User: How can a small binder cover a site where oily side chains lie among charges of both signs? This one, a helix with neighboring strands and loops, belongs to hypoxanthine phosphoribosyltransferase from FCB group bacteria.

Target: MNKIKVEDKEFEIFLENDALNKRIRLLGIQINIDYEGKCPLFIGVLNGSFLFMADLIKEISLPCEVAFMRVASYEGTSSSGKVKELIGLPENIEGRDIIIVEDIVDTGLTLTHILKMIKEKNPASVKVSSLLLKPSALKYDIEELEYIGFEIPNEFVVGYGLDYNGLGRNLTDIYRATEA

Starting 73-residue minibinder: GESEEERRERRAEEIRRTIRRGFADLKDLRNEFNKYFFDADRVLQLLKNQYERDLKDYPELQDAYDDALNDYN

Predicted starting complex, target first:
Amino acid sequence: MNKIKVEDKEFEIFLENDALNKRIRLLGIQINIDYEGKCPLFIGVLNGSFLFMADLIKEISLPCEVAFMRVASYEGTSSSGKVKELIGLPENIEGRDIIIVEDIVDTGLTLTHILKMIKEKNPASVKVSSLLLKPSALKYDIEELEYIGFEIPNEFVVGYGLDYNGLGRNLTDIYRATEA
Amino acid sequence: GESEEERRERRAEEIRRTIRRGFADLKDLRNEFNKYFFDADRVLQLLKNQYERDLKDYPELQDAYDDALNDYN
């Protein structure tokens, strides 16, 4: 099916699941090599990373651990504005080799915050795997962004965990909006 | 139970399969390049570097490596 509708918006096929699986197998090869002799802790950033995380983990031949977290924003005190925190982060990550798993990175702002908060807990290492990257949208130099699936144009996408208004995460392929 | 030689043979088969699948998957993705941006040359260099390290420990896999890489090219 080349086109679908999610709520009021039309989408067309962009990245088929077979291509996603092949790329994820290649990412697994790279990670298995880089973390040989180690036990990495994969931390998926909810909600969008859940399908990518599930398929990526199937390709990991190392002992490894899996956790999920989400980023929450709270209004701070009257003088400070919003406060970010990581909900679900394992209690003790000191000394661990961390791989953060994301569905997509565009500006890199959220990822920069996550990296800062995780580094404050003194892991042995931190790297990021993101299924998608929009390089033209990127506003930060993030050296930890090591394991990128596909670099894509600045288009709106849905499927394979990515949503439009809460819907479409269950699509097996990634679709792109037919209008800007 | 498993002897050192049996463990080595099992590992060699795992590496052989990984080499073949890695180059085949990369070939398939490269052939679909116009649908999405994918730096196949960077990934190819990564695979070559890793598999050449594997070949230092498992030189008997040289033919499998050469065959898979030639099929990619």
């Amino acid at each position: 099916m080349n086109k679908i509708k999610v709520e009021d918006k039309e989408f067309e096929i962009f990245l088929e699941n077979d291509a996603l699986n092949k790329r994820i197998r290649l990412l697994g090869i790279q990670i298995n090599i880089d973390y040989e002799g180690k036990c990495p802790l994969f931390i998926g950033v909810l909600n969008g990373s859940f399908l990518f995380m599930a398929d990526l983990i199937k390709e990991i031949s190392l002992p490894c651990e899996v956790a999920f977290m989400r980023v929450a924003s709270y209004e701070g005190t009257s003088s400070s504005g919003k406060v970010k925190e990581l909900i679900g982060l394992p209690e003790n990550i000191e000394g661990r080799d961390i791989i953060i798993v994301e569905d997509i990175v565009d500006t890199g702002l959220t990822l920069t915050h996550i990296l800062k908060m995780i580094k404050e807990k003194n892991p042995a290492s931190v790297k990021v795997s993101s299924l998608l990257l929009k390089p033209s949208a990127l506003k930060y130099d993030i050296e930890e962004l090591e394991y990128i699936g596909f670099e894509i144009p600045n288009e709106f996408v849905v499927g394979y965990g990515l949503d439009y208004n809460g819907l479409g995460r269950n699509l097996t392929d990634i679709y792109r909006a037919t209008e800007a | 139970g498993e002897s050192e030689e049996e463990r080595r043979e099992r590992r060699a088969e795992e590496i052989r399969r990984t080499i073949r699948r890695g180059f085949a998957d990369l070939k398939d993705l490269r052939n679909e390049f116009n649908k999405y941006f994918f730096d196949a040359d960077r990934v190819l260099q990564l695979l070559k570097n890793q598999y050449e390290r594997d070949l230092k420990d498992y030189p008997e896999l040289q033919d499998a490596y050469d065959d898979a890489l030639n099929d990619y090219n």

Expert: It has to shield nonpolar surface from water without burying unpaired charges. All structures and binding outcomes here are computed, and none has been tested experimentally. Each variant is compared with the template, the best design so far.

User: D25E+L29M+E32I alters the binder's first helix. Asp25 touches target Lys22 and Leu26 and forms a salt bridge with Arg25. Binder Leu29 rests on target Ala19, Lys22 and Arg23, and binder Glu32 lies near target Glu16. Is the prediction stronger, weaker or unchanged?

Expert: Predicted binding is much weaker. The variant has no reliable placement on the target, so its contacts are unknown, and no single edit can be blamed.

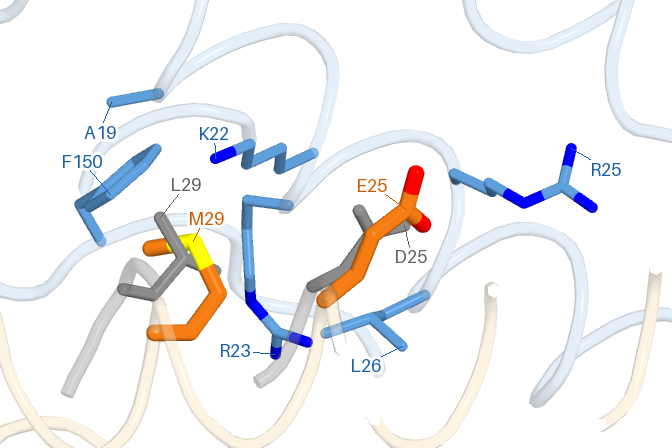
L29M and D25E, with old side chains in gray, new ones in orange, and target Ala19, Lys22, Arg23, Arg25, Leu26 and Phe150 in blue. Here and below, any dashes link polar atoms that lie close in one sampled model; the text goes by what most predictions agree on, which may be fewer bonds.

User: Leu47, on the binder's second helix, touches target Leu26. Does L47W leave predicted affinity intact?

Expert: No, predicted affinity drops. The binding geometry becomes uncertain, perhaps because tryptophan's double ring is too bulky for a space that fits leucine.

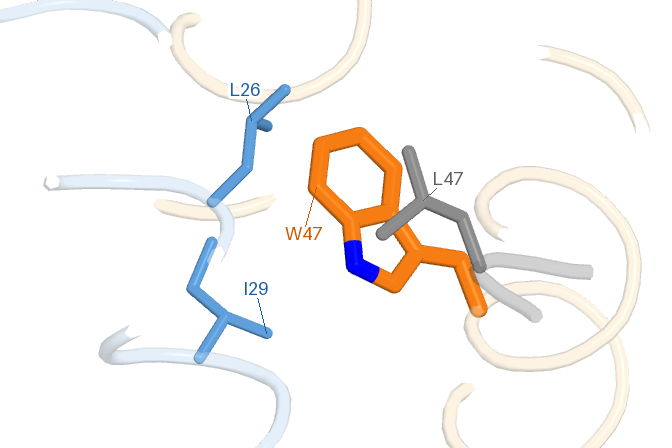
L47W beside target Leu26 and Ile29.

User: D25G removes the binder side chain that pairs with target Arg25. Is it an upgrade?

Expert: No, it is a large predicted downgrade, with no dependable pose. Glycine gives up both charge and packing, and its flexibility may also loosen the helix.

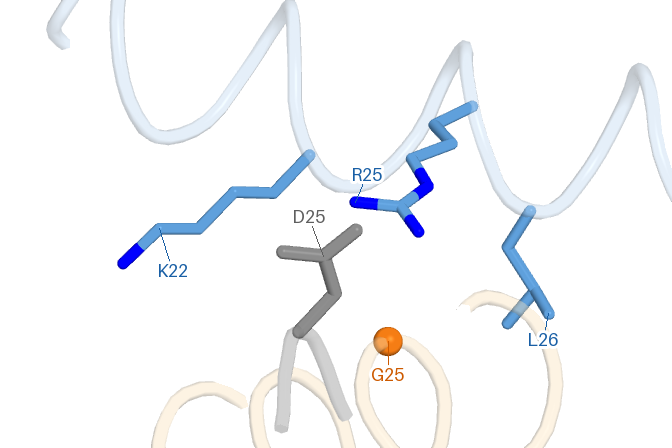
D25G with target Lys22, Arg25 and Leu26.

User: Leu26 on the binder's first helix meets the target's own Leu26. Would L26F be worth keeping?

Expert: No, modelled binding declines sharply. The ring cannot be placed with confidence, but a plausible reading is that the two leucines fit too closely to admit something larger and flatter.

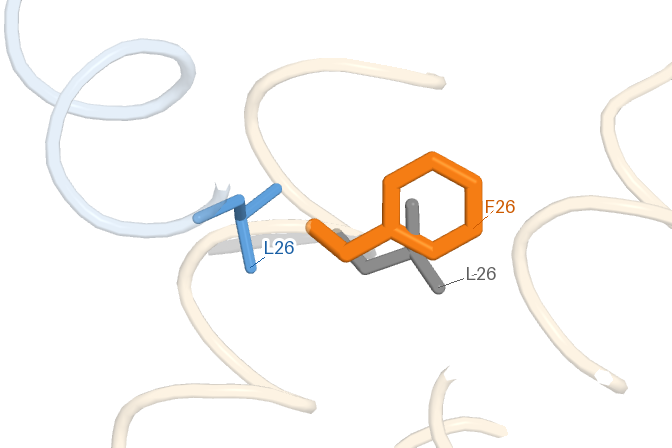
L26F, laid onto the template's pose, beside target Leu26.

User: D25L puts a nonpolar side chain where the binder's aspartate meets target Lys22, Arg25 and Leu26. Stronger, weaker or no change?

Expert: Weaker, by prediction, and the pose is unresolved. Leucine cannot form the salt bridge. It costs less than glycine, possibly because it favors a helix and still offers surface for packing.

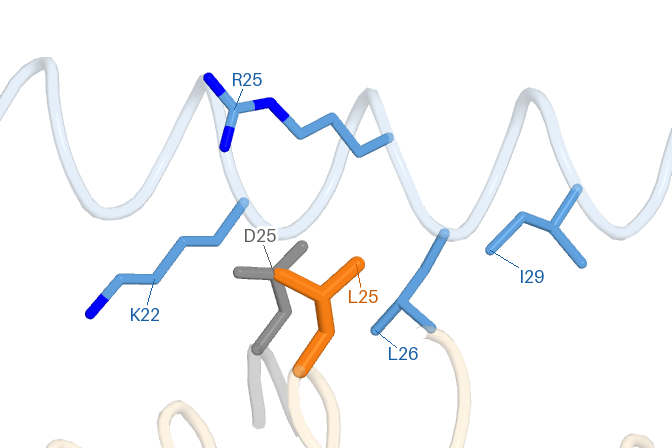
D25L with target Lys22, Arg25, Leu26 and Ile29.

User: D25Q gives that same partner of target Arg25 a neutral, polar side chain. Does affinity hold?

Expert: No, computed affinity falls steeply, again without a trustworthy pose. Polarity alone seems a poor substitute for a short, negatively charged side chain facing arginine.

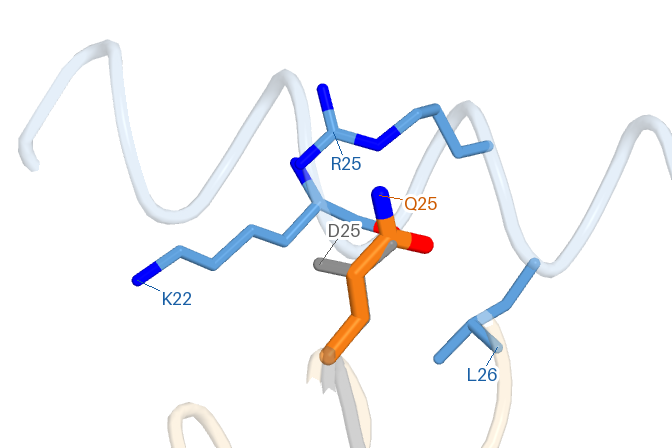
D25Q, overlaid on the template's pose, with target Lys22, Arg25 and Leu26.

User: Gln50, on the binder's second helix, leans on target Ile33. Is Q50E an upgrade?

Expert: No, it is predicted to be a sideways move. The similarly shaped glutamate still touches target Ile33, and coming near the like charge of target Asp34 apparently costs little.

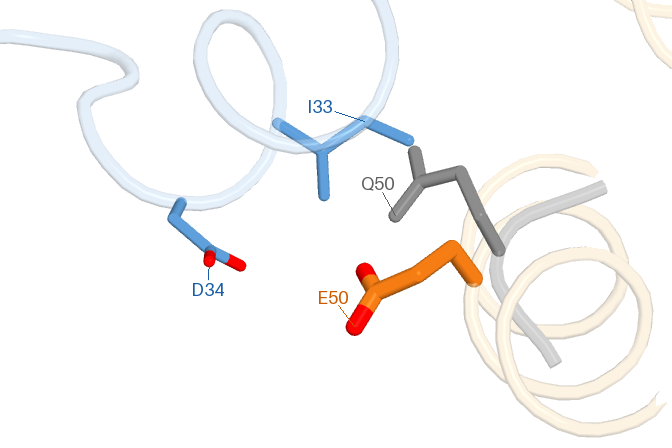
Q50E beside target Ile33 and Asp34.

User: Arg30, on the binder's first helix, makes no lasting target contact. Is R30K worth adopting?

Expert: Not especially; predicted binding barely changes, so the start remains the template. Lysine keeps the charge and likewise stays off the target. Elsewhere, binder Arg42 gains a salt bridge to target Glu146 and binder Phe37 loses target Pro153, with no evident net effect.

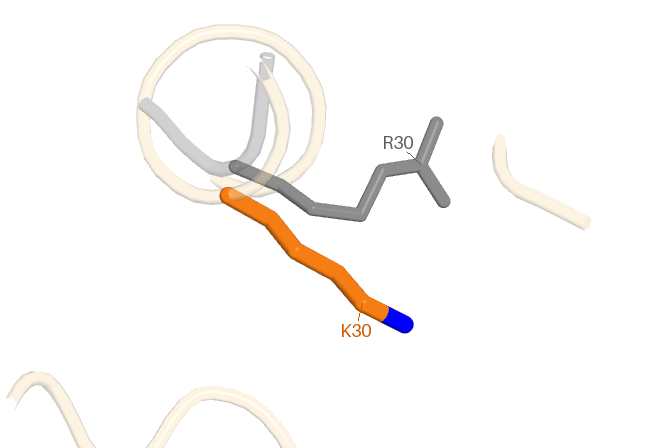
R30K, with no target residue close enough to draw.

User: Binder loop residue Phe37 lies against target Ile152 and Pro153, and its backbone hydrogen-bonds to that of target Glu151. Does F37I come out stronger, weaker or unchanged?

Expert: It is a stronger predicted binder and becomes the template. Ile37 keeps the backbone bond while its side chain settles against target Phe150. Isoleucine branches close to the backbone and favors extended conformations, which may suit this strand-like pairing.

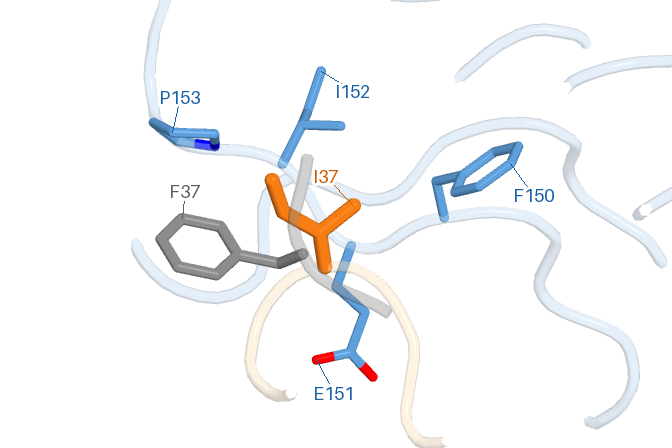
F37I with target Phe150, Glu151, Ile152 and Pro153.

User: Phe33, in the same binder loop, contacts target Leu15, Ala19 and Phe150. Does affinity survive F33M?

Expert: No, it is expected to drop. Met33 makes no persistent target contact, and binder Ile37 also loses target Phe150. Flexible methionine probably braces this nonpolar cluster less well than a rigid ring.

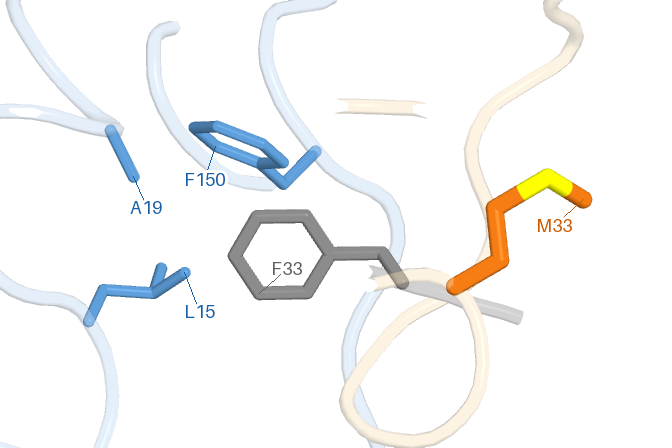
F33M with target Leu15, Ala19 and Phe150.

User: Gly22, on the binder's first helix, only grazes target Leu26 and Ile29. Does G22W improve on the template?

Expert: No, it is a major downgrade in predicted binding, and no convincing pose emerges. Glycine may be what lets the binder and target helices approach closely, leaving no room for tryptophan.

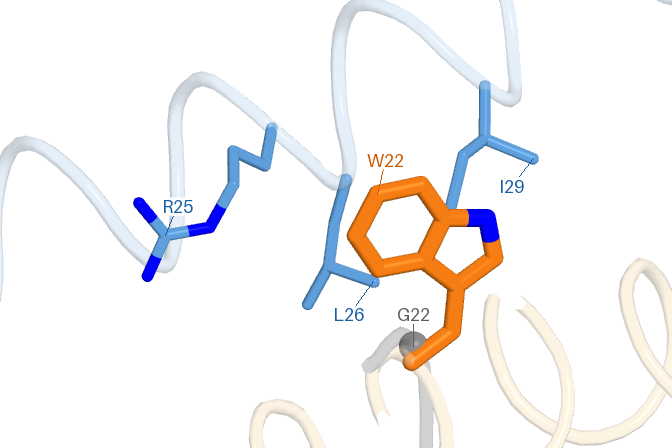
G22W with target Arg25, Leu26 and Ile29.

User: In this template, binder Glu32 just brushes target Ala19. Would E32R be worth keeping?

Expert: Yes, predicted binding improves, and the edit joins the template. Arg32 forms salt bridges with target Glu16 and Asp18 and rests on Ala19. Matching those acids probably outweighs sitting near target Lys22. Elsewhere, binder Arg53 pairs with target Glu36, though binder Asp28 nears target Asp18 and binder Leu29 loses target Phe150.

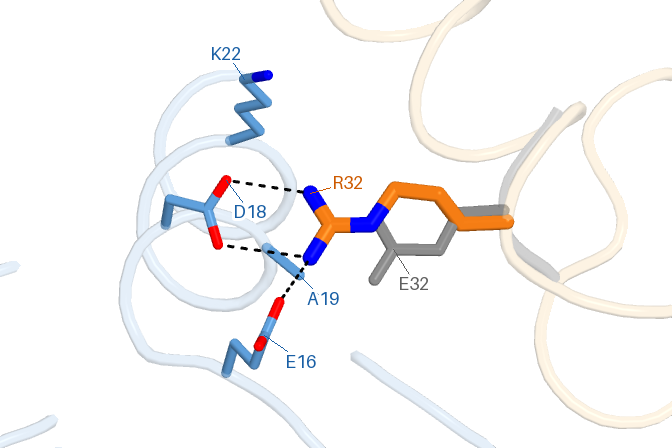
E32R with target Glu16, Asp18, Ala19 and Lys22.

User: Binder Gly22 skims target Leu26, binder Ile37 holds target Phe150 and Glu151, and binder Gln50 touches target Ile33. Is G22I+I37F+Q50Y stronger, weaker or the same?

Expert: Far weaker, as modelled. Ile22 presses on target Arg25, Leu26 and Ile29, while the two Leu26 residues separate. Phe37 keeps the backbone bond and meets target Phe14, Ile152 and Pro153, and Tyr50 stays on target Ile33. Ile22 may wedge the helices apart, and I37F undoes an earlier gain, but their shares of the loss are unknown.

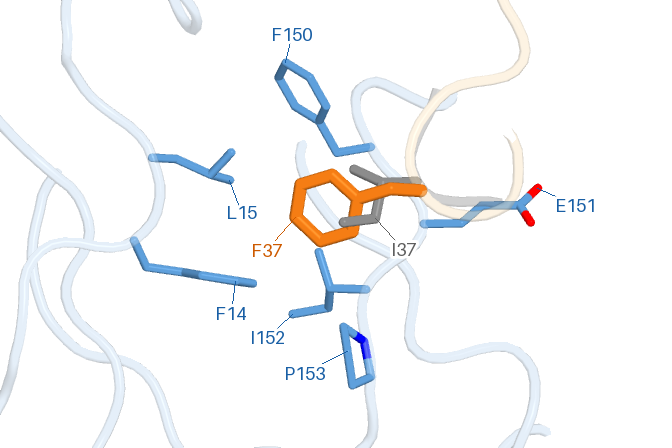
I37F with target Phe14, Leu15 and Phe150 through Pro153.

User: Binder Arg32 bridges to target Glu16 and Asp18. Does R32H preserve affinity?

Expert: No, predicted affinity drops greatly. His32 has no stable target contact, likely because histidine is shorter and mostly neutral. Binder Leu29 regains target Phe150, but binder Leu47 and Arg53 lose target Leu26 and Glu36, respectively.

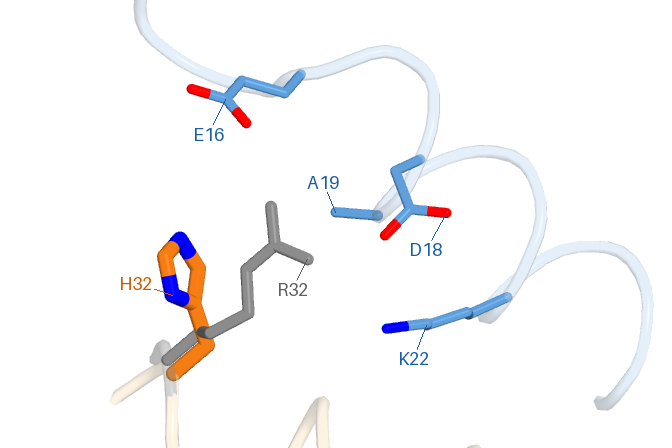
R32H with target Glu16, Asp18, Ala19 and Lys22.

User: Tyr51, on the binder's second helix, scarcely reaches target Ile29. Is Y51F an upgrade?

Expert: Yes, it is a predicted upgrade and is carried forward. Phe51 now sits against target Ile29. Without a hydroxyl that needs water or a hydrogen-bond partner, the ring presumably settles more easily onto this nonpolar surface.

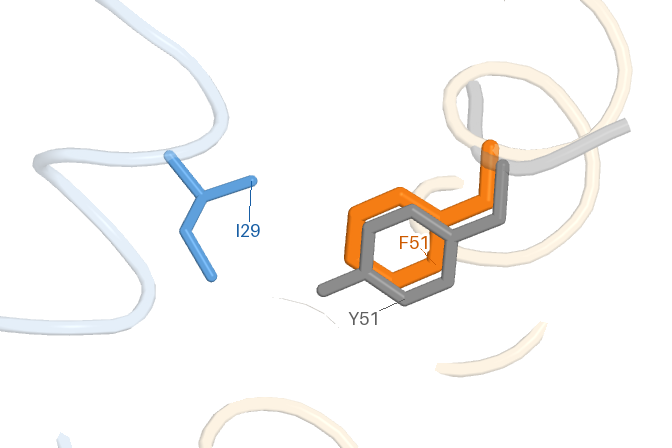
Y51F beside target Ile29.

User: F33I replaces the binder ring that touches target Leu15, Ala19 and Phe150. Is it worth taking?

Expert: Not especially; computed binding hardly moves, and the template keeps Phe33. The isoleucine touches only target Phe150, and binder Arg32 slips off target Ala19. Since methionine loses Phe150 and fares worse, that contact may be the one that matters most here.

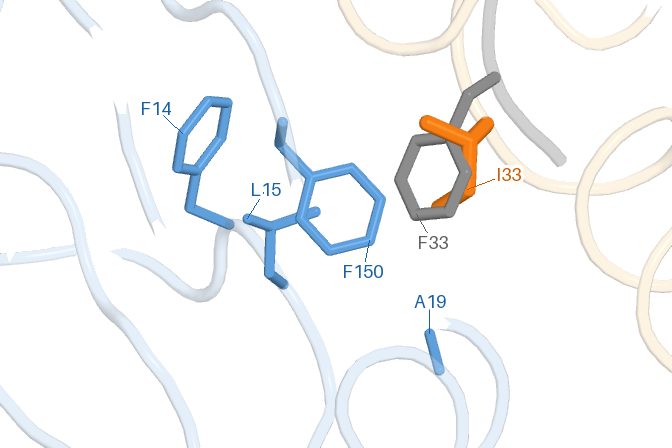
F33I with target Phe14, Leu15, Ala19 and Phe150.

User: Binder loop residue Tyr36 grazes target Glu151. On the binder's second helix, Asp54 has no steady partner and Gln50 touches target Ile33. Is Y36E+Q50L+D54L stronger, weaker or unchanged?

Expert: Predicted binding is stronger, making this the template. Leu50 contacts target Gln30 and Ile33, and binder Leu54 also reaches that isoleucine. Binder Glu36 only brushes target Glu151, and binder Leu47 loses target Ile29. Covering target Ile33 with nonpolar side chains is a likely explanation, although no variant isolates these edits.

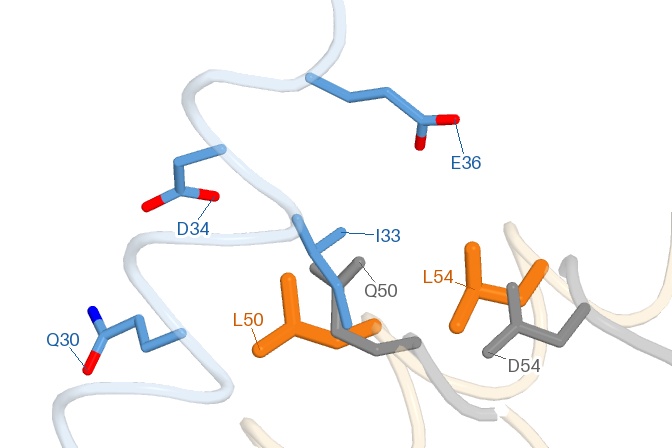
Q50L and D54L with target Gln30, Ile33, Asp34 and Glu36.

User: Which design is best overall?

Expert: The one carrying E32R+Y36E+F37I+Q50L+Y51F+D54L, which is predicted to bind far better than the start.

Its sequence: GESEEERRERRAEEIRRTIRRGFADLKDLRNRFNKEIFDADRVLQLLKNLFERLLKDYPELQDAYDDALNDYN

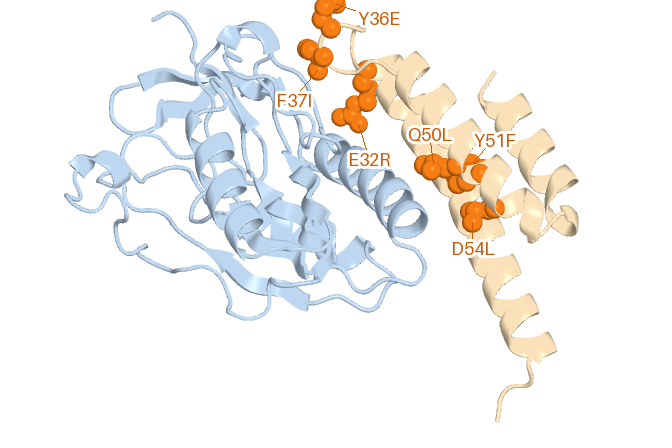
The whole final complex, with the target in pale blue, the binder in pale orange and side chains that differ from the start as orange spheres.

User: What does this target want from a binder?

Expert: The predictions favor charges matched locally along the target helix. Binder Asp25 and Asp28 pair with target Arg25 and Lys22, while the long, positive binder Arg32 reaches target Glu16 and Asp18.

They also favor nonpolar cover for target Leu26, Ile29 and Ile33, supplied by binder Leu26, Leu47, Leu50, Phe51 and Leu54, with binder Leu29 lying over target Ala19. In the binder loop, phenylalanine or isoleucine at 33 and isoleucine at 37 suit target Phe150, alongside the backbone bond to target Glu151.

On the binder, they argue against neutral replacements for Asp25, histidine at 32, methionine at 33, and extra bulk at 22, 26 or 47, where the helices seem already to fit closely.